The surface that the binder covered had two parts: the face of a helix near the target's C-terminus, rich in leucine and tyrosine, and a neighboring patch of loops and strands where a phenylalanine lay among charged side chains. The target was an odorant-binding protein-like protein from the jerboa Jaculus jaculus. Every structure and effect described here came from computational prediction, and none was measured.

Target sequence: MRSQATVRLEEIILSGDWHTIAIASSNEKKIEVDGPLRLYMRHLECSNGCEELAVTFFTHLNGFCQKITTFTKHIGNGTYRVHYEGDNKFEVMKHTGNCIAFGSINKDPFGKFTKLVFLVGKTRELDEEQKKKLEQVVEDKGIPKENIKYVLNTGTFTALPGALIYQPPDNASMSVHHLSKASKVRYHVLYESLQLSH

Starting binder sequence: MLTKKEEVERVFRELDEMFAEAAEDGDYDYDSYDDDYDEDSDSPWGQRVRFRSLKFELRHSESDEDFEFYLRKLKRFILRRLGR

Computed backbone of the complex, before any changes:
Amino acid sequence: MRSQATVRLEEIILSGDWHTIAIASSNEKKIEVDGPLRLYMRHLECSNGCEELAVTFFTHLNGFCQKITTFTKHIGNGTYRVHYEGDNKFEVMKHTGNCIAFGSINKDPFGKFTKLVFLVGKTRELDEEQKKKLEQVVEDKGIPKENIKYVLNTGTFTALPGALIYQPPDNASMSVHHLSKASKVRYHVLYESLQLSH
Amino acid sequence: MLTKKEEVERVFRELDEMFAEAAEDGDYDYDSYDDDYDEDSDSPWGQRVRFRSLKFELRHSESDEDFEFYLRKLKRFILRRLGR
């Protein structure tokens, strides 16, 4: 049970600048170059006693390198939740000085689950003892250790102008109830082109 | 036969352009869970996420059956934009 007089250990561990060292995934294609879950971590920021955790990373999205900040919510027992390319729950599996291993589960819009481990750190390389520890963490998450991808070249990304941190002016319904006539024609043409099956 | 995958990729490019045009107003909504919590979301964010997932599955399908399954999903995704 935490008290007000006790500094929250998660805040001390998590906040700061970080770099992705390695990623493991039950679906390796999701973390290949240009994969939707290949995240190049840069910064973590606790707020409100780590009830919110802002996660800032670079990723390749729609063919371009983009800097994204997501605002994740603590949902109990050290687990955080966020929508990014589906629904995600993640937690710290291990903290070893200058490294954090996050275990994550992604559920995509079609209900497919992917298990992941993100290793972030202050340094970019691991010695052999640290690699063996990572392999154990990855296997404890139920991911074959052969699925670990080491991220080597993270210092050369150039983000597109205007990092994707945007608060919309009013979240009044954005539902698509009236398309322009031109947009409806474009969608109809696309539908018809796909009807040309074998 | 190769035109089927080429046709799908052409459709992807056109849909990407249409979404980019819709995003010119700067309406990137990162407000959390309510917009993306299920498959029925019609928010701009939810539609973009769903579209990217369709692209991934169609590009990485492991069988003809998987490809056809997600192709039907792509067709339904387009129909929903027409109000059907």
């Amino acid at each position: 049970m935490r008290s007000q007089a006790t500094v929250r250990l998660e805040e001390i561990i998590l906040s700061g600048d970080w770099h992705t060292i390695a990623i493991a995934s039950s679906n390796e294609k999701k973390i290949e170059v240009d994969g939707p879950l290949r995240l190049y971590m840069r910064h973590l920021e606790c707020s409100n006693g780590c009830e919110e955790l802002a996660v800032t990373f670079f990723t390749h999205l729609n063919g371009f390198c983009q800097k994204i900040t997501t605002f994740t919510k603590h949902i109990g027992n050290g687990t955080y939740r966020v929508h990014y390319e589906g629904d995600n729950k993640f937690e710290v599996m291990k903290h070893t000085g200058n490294c954090i291993a996050f275990g994550s589960i992604n559920k995509d819009p079609f209900g497919k689950f992917t298990k992941l481990v993100f290793l972030v750190g202050k340094t970019r390389e691991l010695d052999e003892e640290q690699k063996k520890k990572l392999e154990q963490v990855v296997e404890d998450k139920g991911i074959p250790k052969e699925n670990i991808k080491y991220v080597l070249n993270t210092g050369t990304f150039t983000a597109l102008p205007g990092a994707l941190i945007y608060q919309p002016p009013d979240n009044a319904s954005m539902s698509v109830h009236h398309l322009s006539k031109a947009s409806k024609v474009r969608y109809h043409v696309l539908y018809e082109s796909l009807q040309l099956s074998h | 036969m190769l035109t089927k995958k080429e046709e799908v990729e052409r459709v992807f490019r056109e849909l990407d352009e249409m979404f980019a045009e819709a995003a010119e107003d700067g309406d990137y909504d990162y407000d959390s869970y309510d917009d993306d919590y299920d498959e029925d979301s019609d928010s701009p964010w939810g539609q973009r996420v769903r579209f990217r997932s369709l692209k991934f599955e169609l590009r990485h399908s492991e069988s003809d059956e998987d490809f056809e399954f997600y192709l039907r999903k792509l067709k339904r995704f387009i129909l929903r934009r027409l109000g059907r």

The binder was an 84-residue minibinder with three helices and a long, acidic loop between the first two. Helices 1 and 3 lay against the target helix carrying R186, Y187, L190, Y191 and L194. Helix 2 crossed the other patch, from target P109 and F110 to K29, K30 and P36. Each round edited the running best, which at first was the starting design.

In round 1, the long-loop edit D29E was predicted to be deleterious. Binder D29 had only grazed target N171, whereas the glutamate, one methylene longer, lay against target T69 and F71. The binder shifted, making new contacts but losing some with target P109 and F110 and a hydrogen bond to Y187. That exchange may have been a poor one.

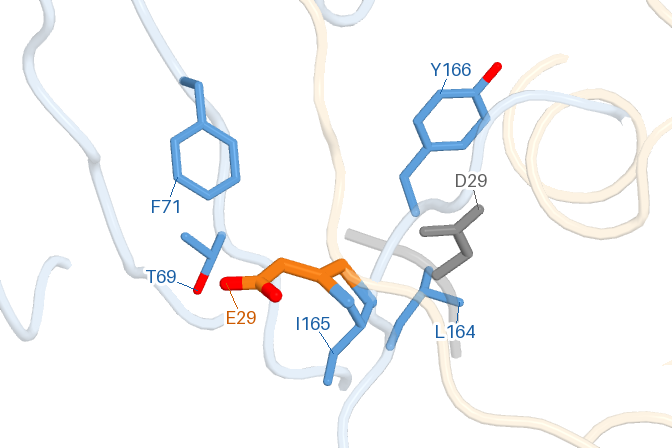
D29E is shown near target T69, F71 and Y166, with the old side chain gray, the new one orange and target residues blue. Only one of the repeated predictions is pictured each time, with dashes for its possible hydrogen bonds; the text follows the consensus of the predictions, so the two can differ.

Round 2 tried F56Y in helix 2, and the variant was predicted to bind far more weakly. Binder F56 had rested on target K29, K30 and P36; with tyrosine, no reliable pose emerged. The side chains differ by just a hydroxyl, which suggested that this site had no room or no partner for a polar group at the ring's tip.

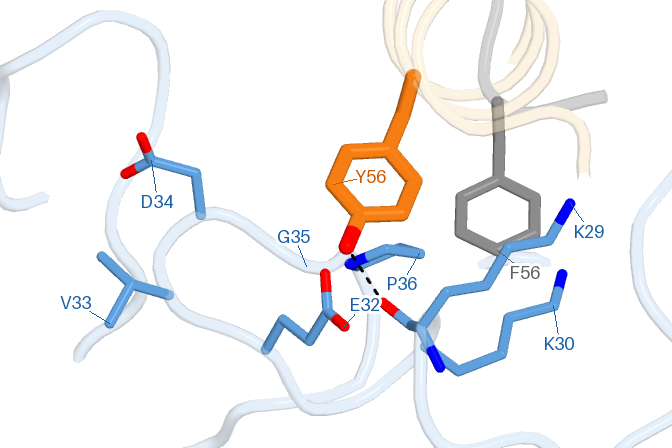
F56Y is shown with target K29, K30 and P36.

The loop edit S32G, in round 3, was predicted to be neutral. The serine had no lasting contact, and the glycine merely brushed target Q167 and P168. Although the pose moved, removing this side chain appeared to cost nothing.

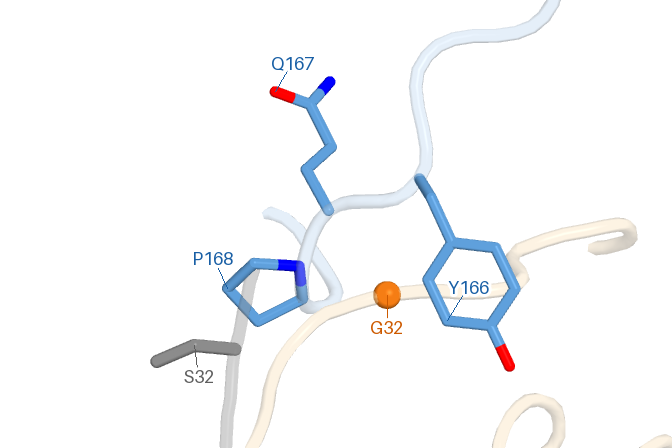
S32G is shown beside target Y166, Q167 and P168.

Round 4 brought Y30K, also in the loop, and predicted binding stayed about the same. Neither residue held steadily to the target. Elsewhere, binder W45 met target Y166 while binder E39 left target P109, with no evident net effect.

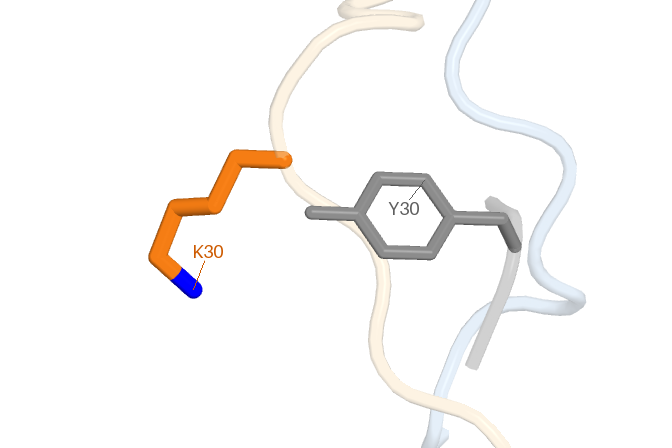
Y30K is shown with no target residue close enough to draw.

In round 5, Y33L was computed to make little difference. The binder's loop tyrosine had leaned on target H83, and leucine did likewise in a shifted pose. This contact apparently required neither the aromatic ring nor its hydroxyl.

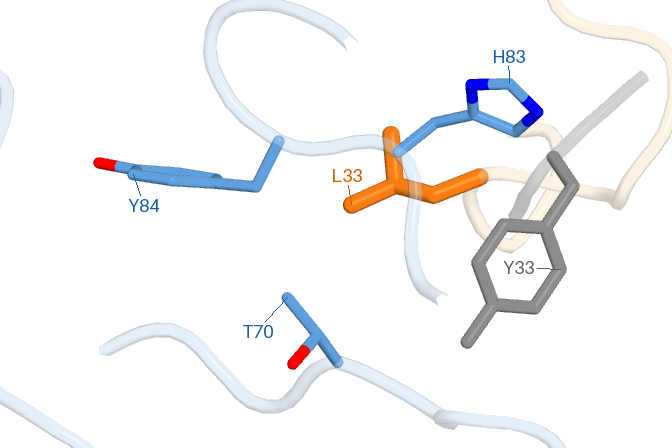
Y33L is shown with target T70, H83 and Y84.

Round 6 placed V49L in helix 2, an edit predicted to be neutral. Valine had touched target E85, while the longer leucine met target Y84. As the binder moved, it gained contacts with target I68, N62 and P36, but its S53 parted from target P109. Gains and losses may have roughly cancelled.

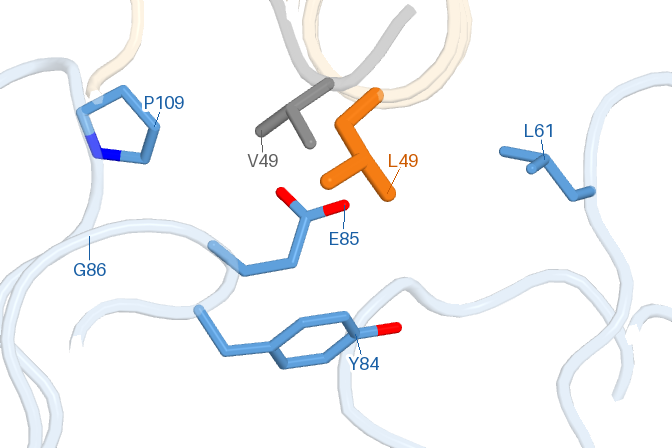
V49L is shown among target L61, Y84, E85 and P109.

With Y28S, in round 7, the binder was predicted to bind about as tightly as before. This loop position had no stable partner with either side chain, which probably explained why a large ring was dispensable. Binder D35 gained a salt bridge to target K73, and binder E39 lost touch with target P109.

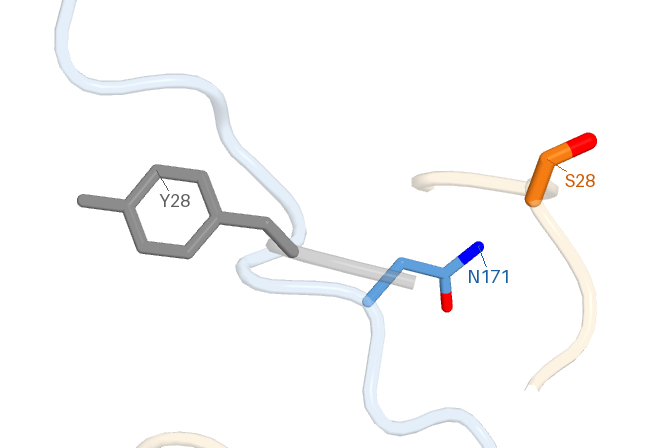
Y28S is shown near target N171.

Round 8 combined Y33W in the loop with H60Y in helix 2, and the pair was computed to be unfavorable. Tryptophan lost the contact with target H83 that both tyrosine and leucine had made, whereas binder Y60 stayed against target K29 as the histidine had. Binder E39 also left target P109. A poor fit of the bulky indole was plausible, but neither edit was tested alone.

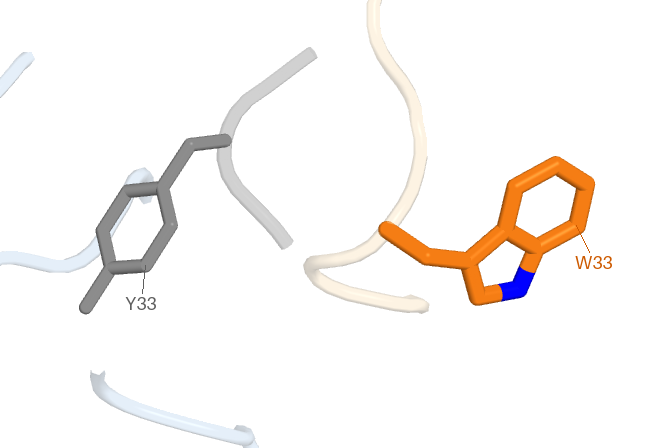
Y33W is shown with no target residue within drawing range.

In round 9, V11D and S53N together were predicted to be strongly deleterious. In helix 1, V11 had nestled against target L190 and L194, and in helix 2, S53 had sat against target P109 and F110. The variant could not be placed with confidence. Burying a carboxylate between leucines is generally costly, and asparagine might have crowded the proline and phenylalanine, so either edit or both could have been responsible.

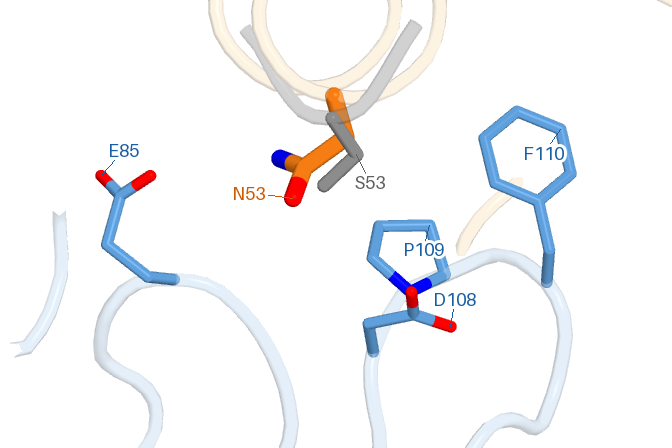
S53N is shown overlaid on the earlier pose, with target E85, D108, P109 and F110.

Round 10 paired V8W in helix 1 with L82S in helix 3, giving a variant predicted to bind more weakly. Binder V8 had skimmed target L194, and tryptophan found no steady partner. Binder L82 had covered target K184 and Y187, while serine lay by Y187 and H188. In the shifted pose, binder E7 lost its hydrogen bond to target S193 and binder K75 came off target Y191. Poorer coverage of the target helix was a likely cause, though the two edits could not be separated.

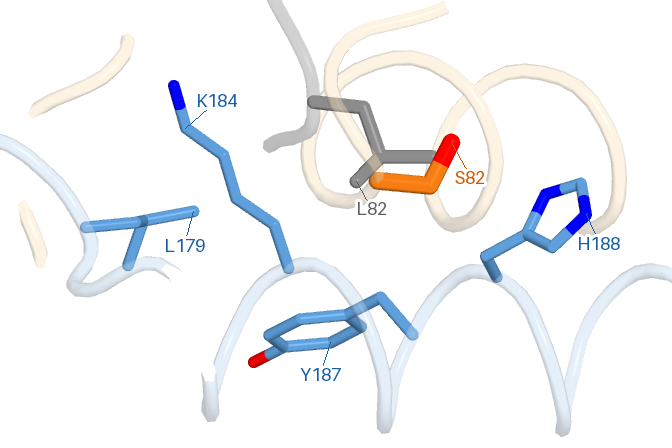
L82S is shown with target L179, K184, Y187 and H188.

Round 11 introduced P44L in helix 2 of the still unchanged starting design, and the variant was predicted to bind more tightly. Neither proline nor leucine made a lasting target contact, but the pose shifted, and the adjacent binder W45 settled against target Y166 and formed a hydrogen bond with it. Proline restricts the backbone and lacks an amide hydrogen, so replacing it may have let the helix sit differently. The W45 packing was not a full explanation, having also appeared in rounds 4 and 10 without a gain. P44L was carried forward in the new running best.

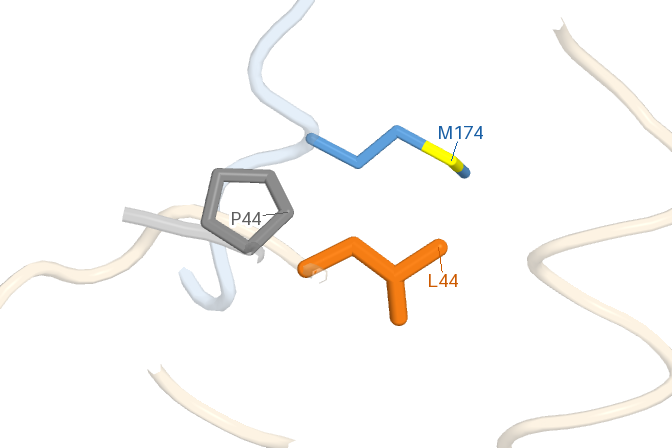
P44L is shown near target M174.

In round 12, adding D27E and V49L was computed to be unfavorable. Loop position 27 had no steady contact before or after, while binder L49 again traded target E85 for Y84. The pose moved, and binder R52 gained contacts with target P36, T59 and H60, but binder W45 lost target Y166 entirely and binder S53 left target P109. Those losses may have outweighed the gains.

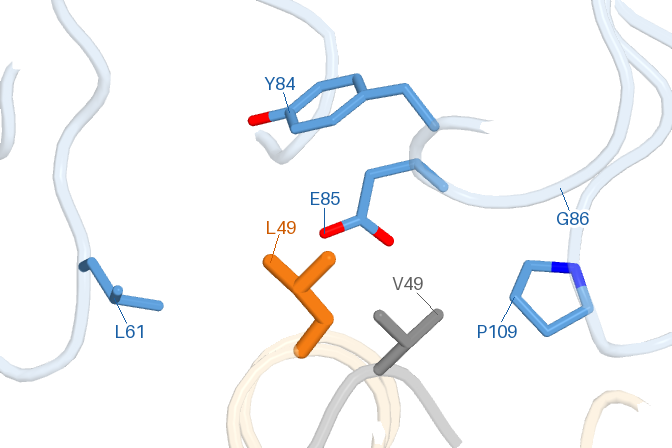
V49L is shown with target L61, Y84, E85, G86 and P109.

The helix 1 edit M18W, in round 13, was predicted to be deleterious. Methionine had stretched across target S183, R186 and Y187. Tryptophan kept Y187 and made a hydrogen bond to S183, but no longer lay against R186, and the binder shifted. A flexible chain seemed to follow this surface better than a broad, rigid ring did.

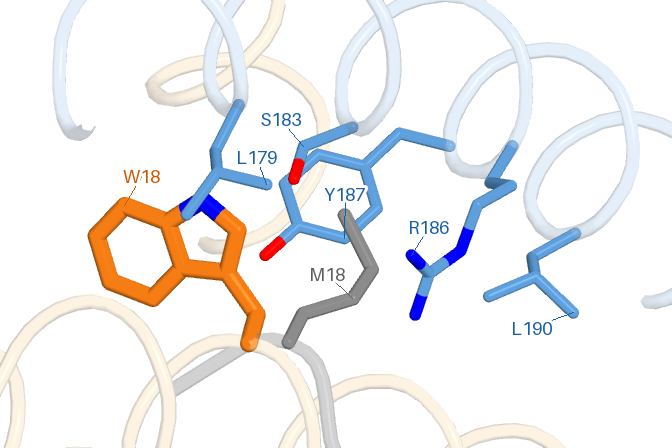
M18W is shown against target S183, R186, Y187 and L190.

Round 14 tested D27E alone, and it was predicted to be neutral. Neither acid engaged the target, and binder W45 lost its hydrogen bond to target Y166 at no clear cost. This pointed to V49L as the liability in round 12, alone or in combination with D27E. V49L had been tolerated in the starting design, perhaps because there was then no W45 packing to lose.

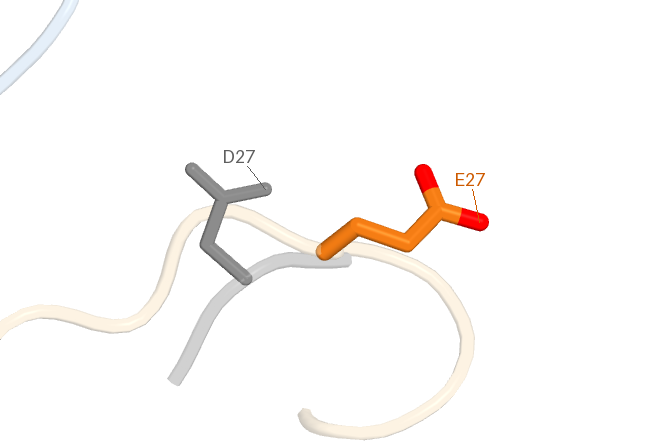
D27E is shown with no target residue near enough to appear.

Round 15 applied D29E to the P44L design, which was then predicted to bind much more weakly. The aspartate had lightly touched target A172 and S173, and the glutamate just reached S175. The pose shifted and binder E57 met target F110, but these small contact changes did not explain so large an effect. In both backgrounds, this seemingly conservative edit had moved the binder and weakened predicted binding.

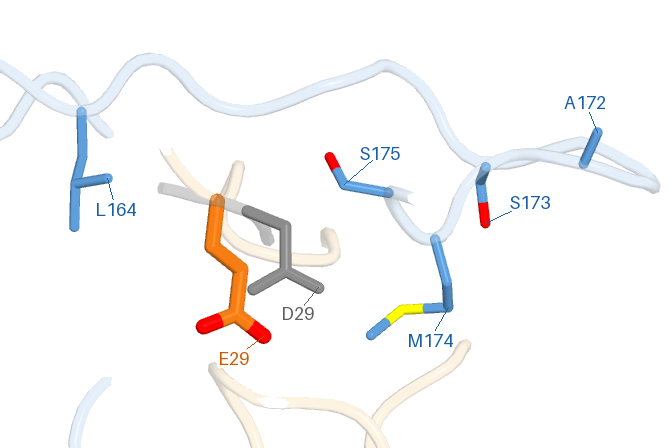
D29E is shown near target A172, S173, M174 and S175.

In round 16, S32G on the P44L design left predicted binding essentially unchanged. Glancing contacts of serine with target P168, P169 and D170 gave way to equally faint ones of glycine with Y166 and Q167. As in round 3, little seemed to depend on this side chain.

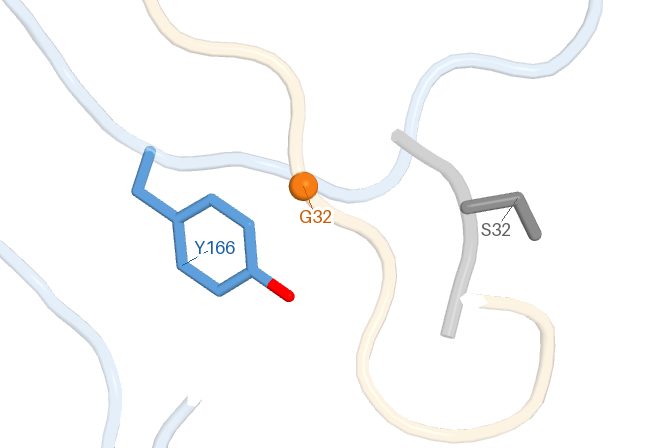
S32G is shown beside target Y166.

Round 17 combined S32G with S53A, and the pair was predicted to be beneficial. Binder G32 had no steady contact, while A53 sat against target P109 and F110 as the serine had. Binder E57 gained packing against target F110, and binder W45 lost its hydrogen bond to target Y166. Because S32G alone had been neutral in the same background, the gain probably came from S53A, though it might have needed the glycine. Alanine favors a helix and offers a small nonpolar surface with no hydroxyl to bury, a reading also consistent with the result for the larger, polar asparagine in round 9. Both edits entered the running best.

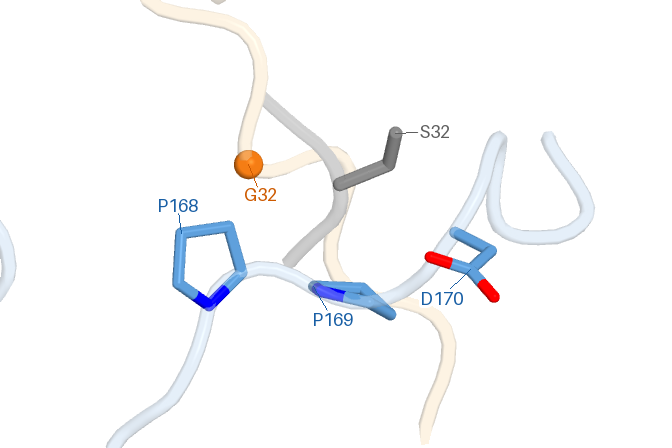
S32G is shown with target P168, P169 and D170.

In round 18, the loop edit G26I was computed to have no appreciable effect. Neither glycine nor isoleucine made a steady contact, so the added hydrophobic surface apparently found nothing on the target to cover. The edit was not kept.

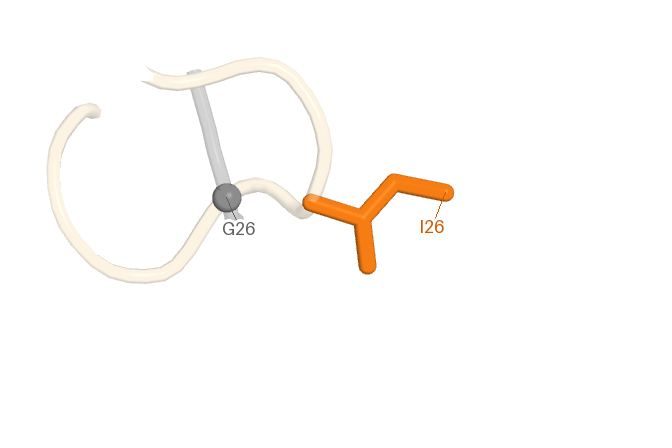
G26I is shown with no target residue close enough to include.

The overall best was the design from round 17, which carried S32G, P44L and S53A. It was predicted to bind far more tightly than the starting design, and its interface was modelled with confidence.

Final binder sequence: MLTKKEEVERVFRELDEMFAEAAEDGDYDYDGYDDDYDEDSDSLWGQRVRFRALKFELRHSESDEDFEFYLRKLKRFILRRLGR

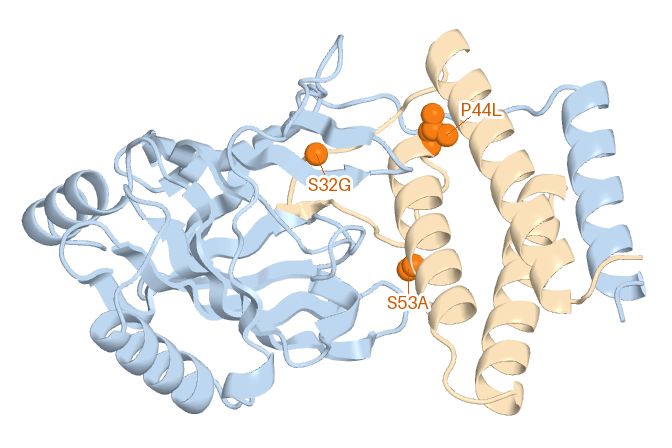
The whole final complex is shown with the target pale blue, the binder pale orange and the side chains that differ from the start as orange spheres.

Along the target's helix, the predictions favored a nonpolar strip with polar edges. Binder V11, L15, M18, L74, I78, L79 and L82 covered target Y187, L190, Y191 and L194. Around them, binder E14, E17 and E21 formed salt bridges with target R186, while binder E7 and R10 hydrogen-bonded to target S193, binder K75 to target Q195 and binder R81 to target Y187. Most of these positions were never edited, so their roles rested on the modelled structure alone. Methionine was preferred to tryptophan at binder position 18, and the paired edits that put a charged or polar residue at 11 or 82 were disfavored.

On the other patch, the predictions favored surrounding target F110 with binder R50, A53, L54, E57, Y70 and K73, with a small nonpolar residue at 53. They favored phenylalanine at binder position 56, against target K29, K30 and P36, and leucine over proline at binder position 44, next to the W45 that lay on target Y166. Salt bridges joined binder R52 to target E85 and binder E57 to target K112. The binder changes to avoid were a hydroxyl on F56, leucine at 49 once L44 was present, glutamate at 29 and possibly tryptophan at 33. The other edits tried in the long loop were predicted, on their own, to matter little.